User: The target is an SRPBCC domain-containing protein from Cytophagales.

Target sequence: MKTTDDIEKRTLTITRTFDVPRALAWDAWTQPEHIAKWWGPKGMKVSIRKHDFREGGEWEYSMPMPNGQEFMSFGKYSRIVKPELIETSANFVPMTEGVTIVATFADKGDKTDFVFKVIHPTEAYCKQQEDMGFFNGWGSVFEGLSKYLLTLV

Starting nanobody, numbered sequentially along its chain: QVQLVESGGGLVQAGGSLRLSCAASGRTSRINRMGWFRQAPGKERESVAAILLIGGRTHYADSVKGRFTISRDNSKNTVYLQMNSLKPEDTAVYYCAATVPRKGNIFYYDVYWGQGTQVTVSS

Here is the predicted structure of the unmutated complex.
Amino acid sequence: MKTTDDIEKRTLTITRTFDVPRALAWDAWTQPEHIAKWWGPKGMKVSIRKHDFREGGEWEYSMPMPNGQEFMSFGKYSRIVKPELIETSANFVPMTEGVTIVATFADKGDKTDFVFKVIHPTEAYCKQQEDMGFFNGWGSVFEGLSKYLLTLV
Amino acid sequence: QVQLVESGGGLVQAGGSLRLSCAASGRTSRINRMGWFRQAPGKERESVAAILLIGGRTHYADSVKGRFTISRDNSKNTVYLQMNSLKPEDTAVYYCAATVPRKGNIFYYDVYWGQGTQVTVSS
């Protein structure tokens, strides 16, 4: 039996308000031509290998890193409530594996309240990911997303 | 800051087995993942197997699943690659790698490499 408190202890959450309507923020998260522009740090070139946007569909993006390694993002969508919620398993090899992402988009007129939750398999892994710089890393990515969204208006 | 030393390579006939070892030394407390890569002549280096040092989750390339097993010795900062049912296609230099996160950003990491150990599988 799992409670909300148990899940909360292994969840890291980032919130942002984007200065764009919800439909645009949703499109940026769900259309591969947008994802390729903002996914990952500092606008690194992203290759969309898979993008089957449906419940049960798989996604896979890759990005060559300066150290000669390939950073691989992939998962499977488990729940989609258009235009407000995306839930997916997720892996960001080699740094993060076996997590669940829940992204939510609340309509605020000409703005969007965005919540990004990452549920980890254990409290220990959640703590380790935080200590490795989860907030700084994803925070920087979403700063890039915010700037990208403004280019679309 | 991290040194990796591989051992256990050699010549073996197809169907045989080898066990590779990789001993980590230096500043090993920050390693989050260790793994094995291989590079055959004229080919790109490819991932073979990896283990997360927190939790012990393992990953394998499709070409080695069911034949290779990665494991670790908790007391020694050593990882192993048990290679069974070897094929001539497994012939390569095998490299140990360790991933060390850079402080403060989950997307940035350093990779430390061993010198490599030759595995040759004859028909």
């Amino acid at each position: 039996m799992k409670t909300t408190d148990d899940i909360e202890k292994r969840t890291l959450t980032i919130t942002r308000t984007f200065d764009v309507p919800r439909a645009l923020a949703w499109d940026a998260w769900t259309q591969p031509e947008h994802i390729a522009k903002w996914w990952g740090p500092k606008g690194m070139k992203v290759s969309i290998r898979k993008h089957d946007f449906r419940e049960g569909g798989e996604w896979e993006y890759s990005m060559p890193m300066p150290n000669g390694q390939e950073f691989m993002s992939f998962g499977k969508y488990s729940r989609i409530v258009k235009p407000e919620l995306i839930e997916t398993s997720a892996n960001f090899v080699p740094m993060t594996e076996g997590v669940t992402i829940v992204a939510t988009f609340a309509d605020k007129g000409d703005k969007t309240d965005f919540v990004f939750k990452v549920i980890h398999p254990t409290e220990a892994y959640c703590k380790q990911q935080e200590d490795m710089g989860f907030f700084n890393g994803w925070g920087s990515v979403f700063e890039g997303l915010s700037k990208y969204l403004l280019t679309l208006v | 800051q991290v040194q990796l030393v591989e051992s256990g390579g050699g010549l073996v006939q197809a169907g045989g087995s080898l066990r590779l070892s990789c001993a980590a030394s230096g500043r090993t407390s920050r390693i989050n993942r260790m793994g094995w890569f291989r590079q055959a002549p004229g080919k790109e280096r490819e991932s073979v197997a990896a283990i997360l040092l927190i939790g012990g989750r393992t990953h394998y390339a499709d070409s080695v699943k069911g034949r290779f097993t990665i494991s670790r010795d908790n007391s020694k900062n050593t990882v192993y690659l048990q290679m069974n049912s070897l094929k001539p296609e497994d012939t390569a230099v095998y490299y140990c790698a360790a991933t060390v996160p850079r402080k403060g950003n989950i997307f940035y990491y350093d990779v430390y490499w061993g010198q490599g150990t030759q595995v040759t599988v004859s028909s």

All structures and outcomes here are computed, and none is measured.

The first step makes two swaps, T99I and K103P. In the binder's CDR3, Thr99 grazes target Pro94 and Met95, while Lys103 has no lasting contact. Would this pair be considered affinity-maturing?

Model: No, predicted affinity stays flat. Ile99 rests against target Pro94, and Pro103 finds no steady partner. The starting design remains the reference, the best design so far, on which each new step builds.

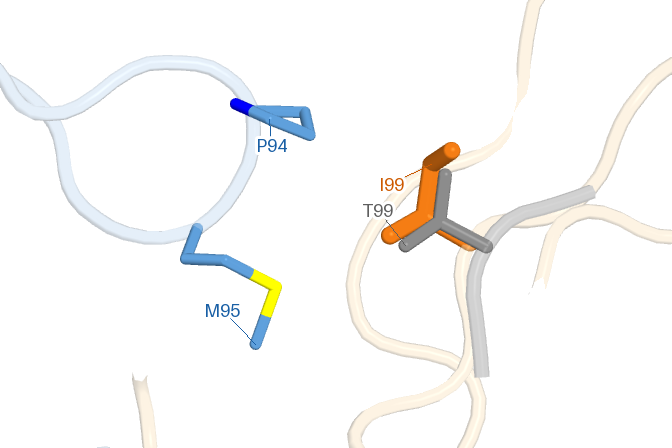
T99I is shown near target Pro94 and Met95, with the old side chain gray, the new one orange and target residues blue. Throughout, dashed lines are the polar contacts of just the one model drawn; a bond that most other predictions lack is treated as absent in the text.

User: Next come R33Y and Y109E. Arg33 in CDR1 touches target Pro94 and forms a salt bridge with Glu97. Tyr109 in CDR3 lies against target Phe71, Pro94 and Met95. Can this variant out-bind the reference?

Model: No, it is predicted to fall far short, with no reliable binding pose. Losing a salt bridge and putting a charge against a nonpolar patch could both hurt, but their effects cannot be separated.

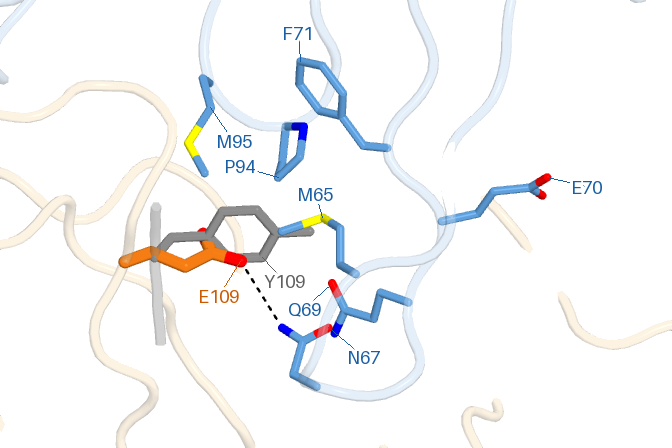
Y109E is shown with target residues including Phe71, Pro94 and Met95.

User: Phe107 in CDR3 nestles among target Pro41, Phe71, Gly137, Trp138 and Val141. Sort F107L into one of three bins: stronger binder, weaker binder, or no change.

Model: Weaker binder, by a large predicted margin. The variant cannot be placed on the target with confidence. Leucine is still hydrophobic, so the pocket probably needs the ring's size and flat shape as well.

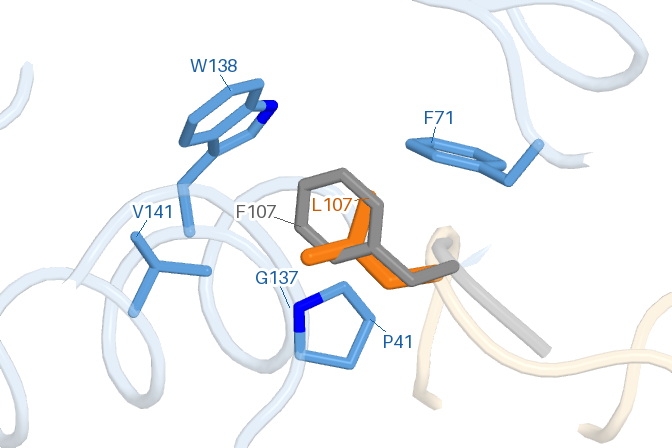
F107L is shown among target Pro41, Phe71, Gly137, Trp138 and Val141.

User: Now I54T accompanies F107V. Ile54 in CDR2 leans on target Tyr125 and Gln128, and Phe107 occupies that same pocket. What's the effect on binding?

Model: Negative, and heavily so in the prediction, which yields no dependable pose. Valine likely leaves much of the pocket empty, though Thr54 may share the blame.

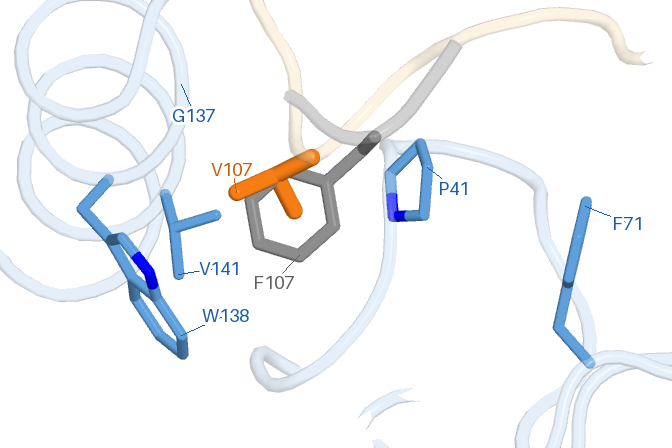
F107V is shown with target residues including Phe71, Trp138 and Val141.

User: Leu52 in CDR2 touches target Glu97, and Pro101 in CDR3 touches target Met95 and Met132. Would L52I with P101L be considered affinity-maturing?

Model: No, computed affinity is about level, so neither swap is kept. Both new side chains retain the old partners, as suits nonpolar replacements. Target Met132 gains a contact with binder Arg30 and a backbone hydrogen bond with binder Gly104, and binder Phe107 reaches target Met95. The contacts do not explain why these additions bring no gain.

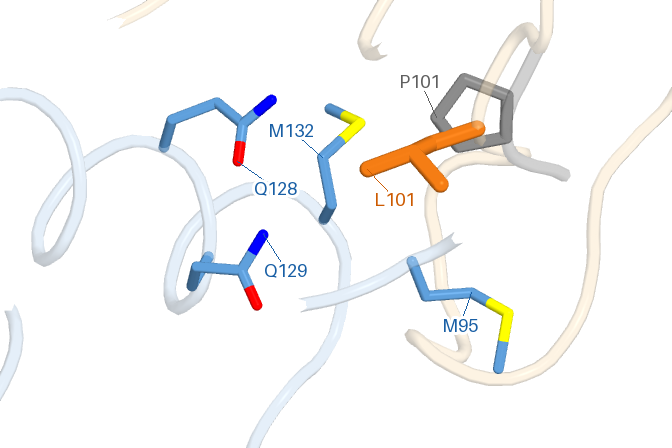
P101L is shown beside target Met95, Gln128, Gln129 and Met132.

User: This step combines R33A and I106G. Binder Arg33 pairs with target Glu97. Ile106 in CDR3 sits against target Gln129, Met132, Gly133 and Phe134, with backbone hydrogen bonds to Met132 and Gly133. Can the variant out-bind the reference?

Model: No, it is expected to bind far more weakly, and its pose is uncertain. Alanine cannot form the salt bridge, while glycine removes a hydrophobic side chain and may loosen the loop. Either or both could be responsible.

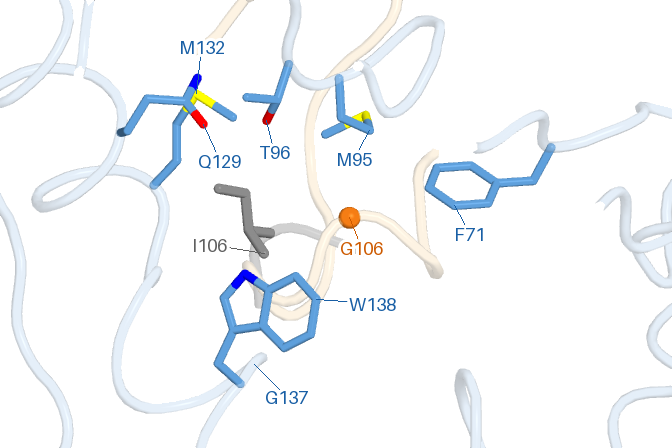
I106G is shown with target residues including Met95, Gln129 and Met132.

User: Asn32 in CDR1 only brushes target Pro94, Met95, Gln128 and Met132. Which bin does N32Y belong in: stronger binder, weaker binder, or no change?

Model: Stronger binder, as predicted here, and it becomes the reference. Tyr32 fits against target Met95, Tyr125, Gln128 and Met132, and hydrogen-bonds to Tyr125 and the Met95 backbone. The ring seems to fill space that asparagine leaves open, while its hydroxyl can satisfy polar partners.

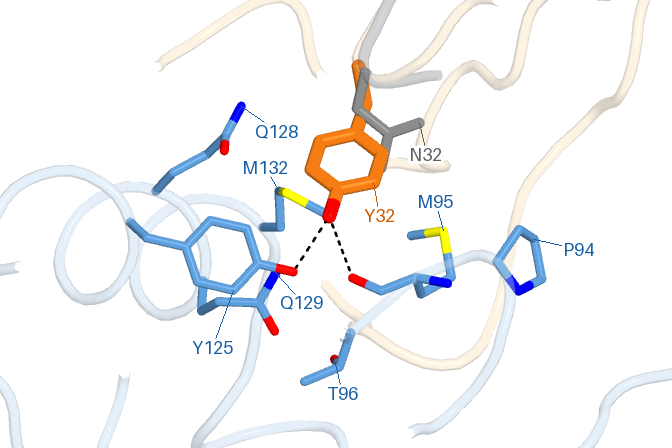
N32Y is shown with target residues including Met95, Tyr125, Gln128 and Met132.

User: Y32R and F107N replace the binder's tyrosine beside target Met95 and Tyr125 and its phenylalanine beside target Phe71 and Trp138. What's the effect on binding?

Model: Negative, with a large predicted loss and no trustworthy pose. Charged or polar side chains probably suit these largely nonpolar sites poorly. Binder position 107 is already known to be sensitive in these predictions, so this says little about Arg32 alone.

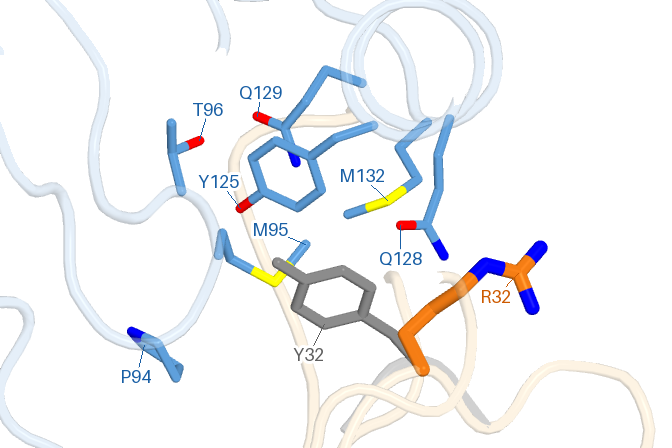
Y32R, laid onto the earlier design's pose, is shown near target Met95, Tyr125, Gln128 and Met132.

User: In the reference, binder Tyr109 contacts target Gln69, Phe71, Pro94 and Met95, and its backbone hydrogen-bonds to target Asn67. Would Y109F be considered affinity-maturing?

Model: No, modelled affinity stays flat, and the tyrosine is retained. Phe109 keeps all those contacts and adds target Met65, suggesting that the hydroxyl contributes little.

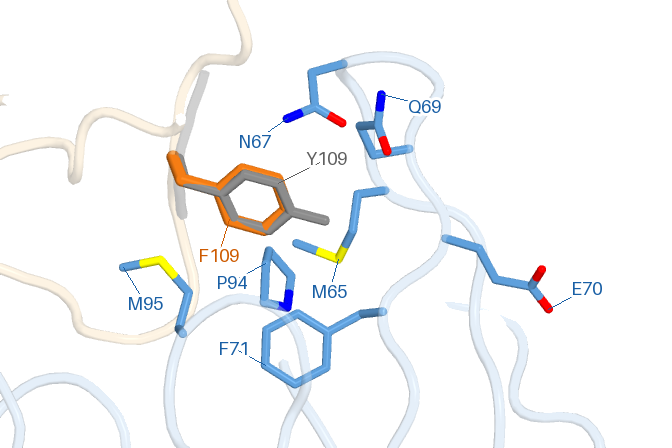
Y109F is shown with target residues including Met65, Gln69, Phe71 and Pro94.

User: F107M changes the binder ring enclosed by target Pro41, Phe71, Gly137, Trp138 and Val141. Can this variant out-bind the reference?

Model: No, it falls short in the prediction. Met107 still meets target Phe71, Gly137 and Trp138 but loses Pro41 and Val141. A slender, flexible chain apparently fills only part of the ring's space.

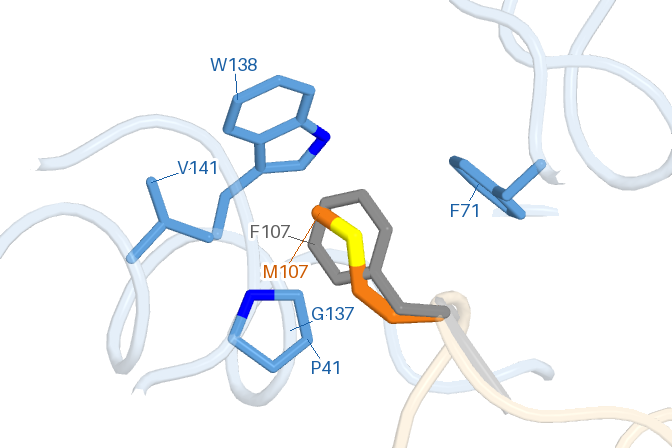
F107M is shown among target Pro41, Phe71, Gly137, Trp138 and Val141.

User: Binder Tyr109 covers target Gln69, Phe71, Pro94 and Met95. Sort Y109G: stronger binder, weaker binder, or no change.

Model: Weaker binder, with a steep predicted drop and no convincing pose. Since phenylalanine is tolerated here, the missing ring is the likely cause, perhaps along with a more flexible backbone.

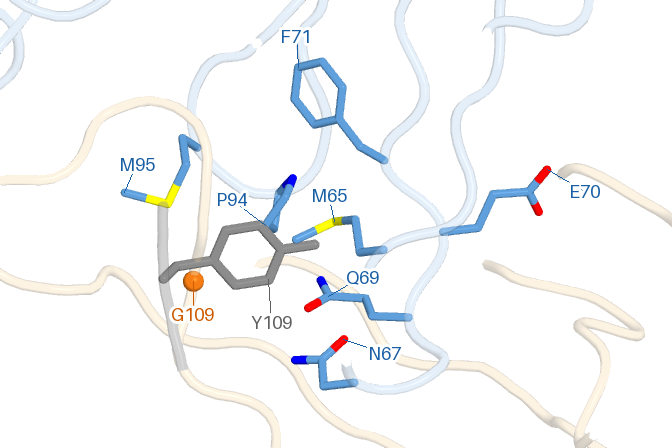
Y109G is shown with target residues including Gln69, Phe71, Pro94 and Met95.

User: I54L and H59Y both fall in CDR2. Ile54 now touches target Gln128, while His59 touches and hydrogen-bonds to target Glu97. What's their effect on binding?

Model: Positive, by prediction, and both swaps enter the reference. Leu54 spans target Ala124, Tyr125 and Gln128, whereas Tyr59 makes no persistent contact at this stage. Leucine's different branching may suit that helix better, but neither swap is tested alone, so the credit is unresolved.

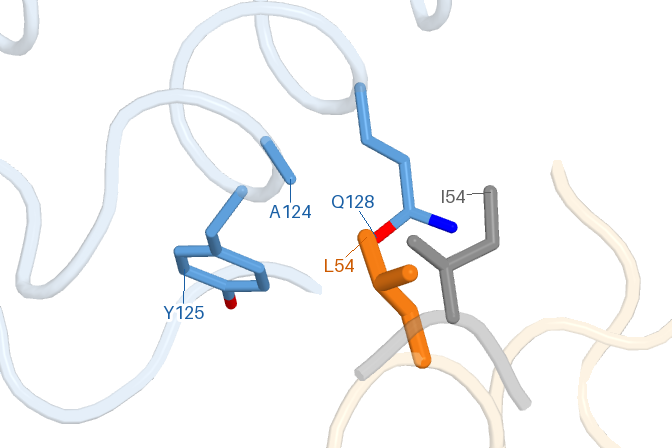
I54L is shown beside target Ala124, Tyr125 and Gln128.

User: In CDR3, the Gly104 backbone hydrogen-bonds to target Asn136, and Tyr109 still covers target Gln69, Phe71, Pro94 and Met95. Would G104Q with Y109H be considered affinity-maturing?

Model: No, it sharply erodes predicted affinity. Gln104 keeps the bond and adds another to the backbone of target Asp131. His109 retains most partners but loses target Gln69, and binder Leu54 loses target Tyr125. These modest shifts do not fully explain the drop. Histidine may be too polar for the patch, or the loop may need glycine's freedom to turn.

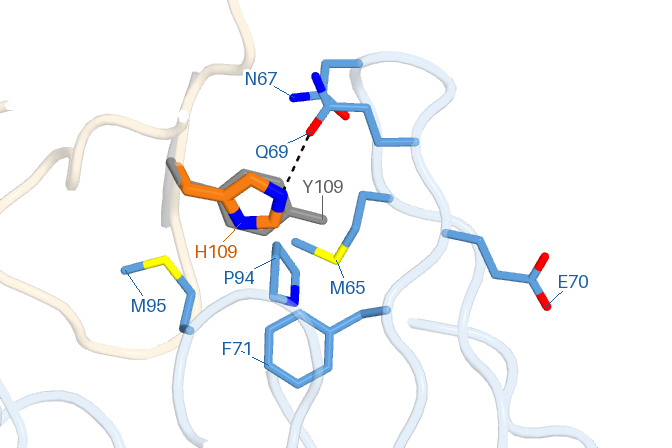
Y109H is shown with target residues including Asn67, Gln69, Phe71 and Pro94.

User: Gly55 in CDR2 has no consistent contact with the target. Can the G55D variant out-bind the reference?

Model: Yes, it is predicted to, and it becomes the new reference. Asp55 only skims target Tyr125, but binder Arg57 now lies against that tyrosine and hydrogen-bonds to the backbone of target Glu97. The benefit may be indirect, with aspartate steadying the loop or orienting the arginine.

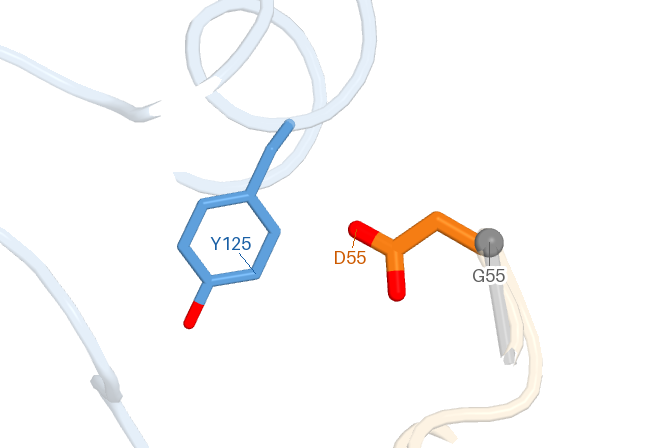
G55D is shown near target Tyr125.

User: Binder Arg33 rests on target Pro94 and forms the salt bridge with Glu97. Sort R33H: stronger binder, weaker binder, or no change.

Model: Weaker binder, the prediction says. His33 hardly reaches target Pro94, and the salt bridge is gone, presumably because histidine is shorter and mostly uncharged. A new hydrogen bond from binder Tyr32 to target Glu97 does not appear to compensate.

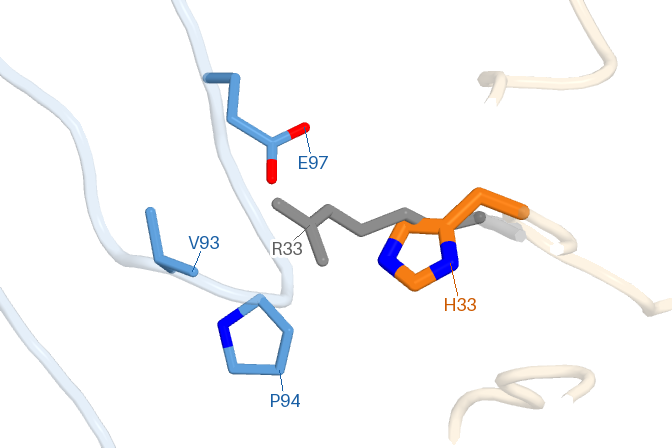
R33H is shown beside target Val93, Pro94 and Glu97.

User: Binder Leu54 lies along target Ala124, Tyr125 and Gln128. What's the effect of L54F on binding?

Model: Negative, and the computed loss is large. Phe54 touches the same residues, while binder Leu52 loses contact with target Glu97. The bulkier ring may displace CDR2, though the contacts alone do not account for so large a fall.

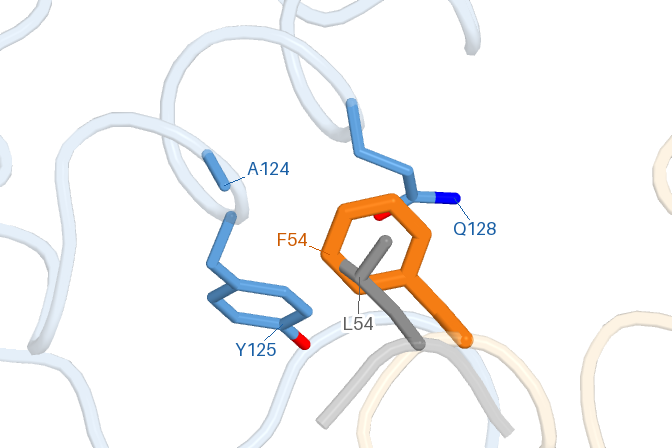
L54F is shown beside target Ala124, Tyr125 and Gln128.

User: Which design is best overall?

Model: The one carrying N32Y, I54L, G55D and H59Y, which is predicted to bind far better than the start. Its interface is modelled with confidence, and in it binder Tyr59 does touch target Glu97.

Final sequence: QVQLVESGGGLVQAGGSLRLSCAASGRTSRIYRMGWFRQAPGKERESVAAILLLDGRTYYADSVKGRFTISRDNSKNTVYLQMNSLKPEDTAVYYCAATVPRKGNIFYYDVYWGQGTQVTVSS

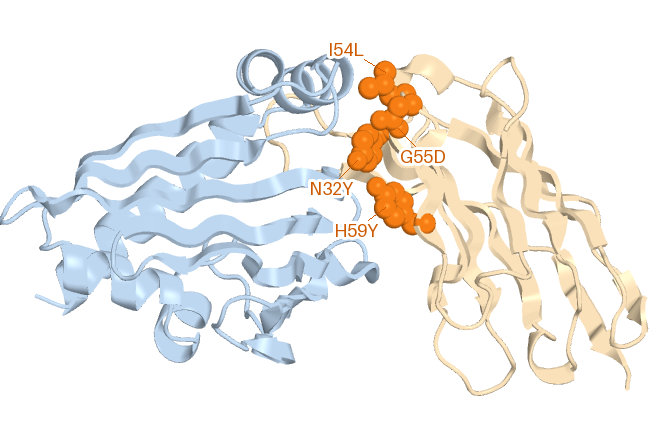
The whole final complex is shown with the target pale blue, the binder pale orange and the side chains that differ from the start as orange spheres.

User: What does this target want from a binder?

Model: In CDR3, the predictions favor phenylalanine at 107 for the pocket around target Phe71 and Trp138, and tyrosine or phenylalanine at 109 over target Pro94 and Met95. Binder Ile106 and Gly104 seem worth keeping, though each is changed only alongside another swap.

In CDR1, they favor tyrosine at 32, linking target Met95 and Tyr125, and arginine at 33 to pair with target Glu97. In CDR2, they favor a medium aliphatic side chain at 54 against the target's Tyr125 helix, with leucine faring best in the company of binder Tyr59. Aspartate at 55 also helps, possibly by bringing binder Arg57 into play.

The paired swaps at binder positions 99 and 103, and at 52 and 101, make little predicted difference. The predictions argue against replacing the rings at 107 or 109 with smaller or more polar side chains, giving up the salt bridge at 33, or putting a bulky ring at 54.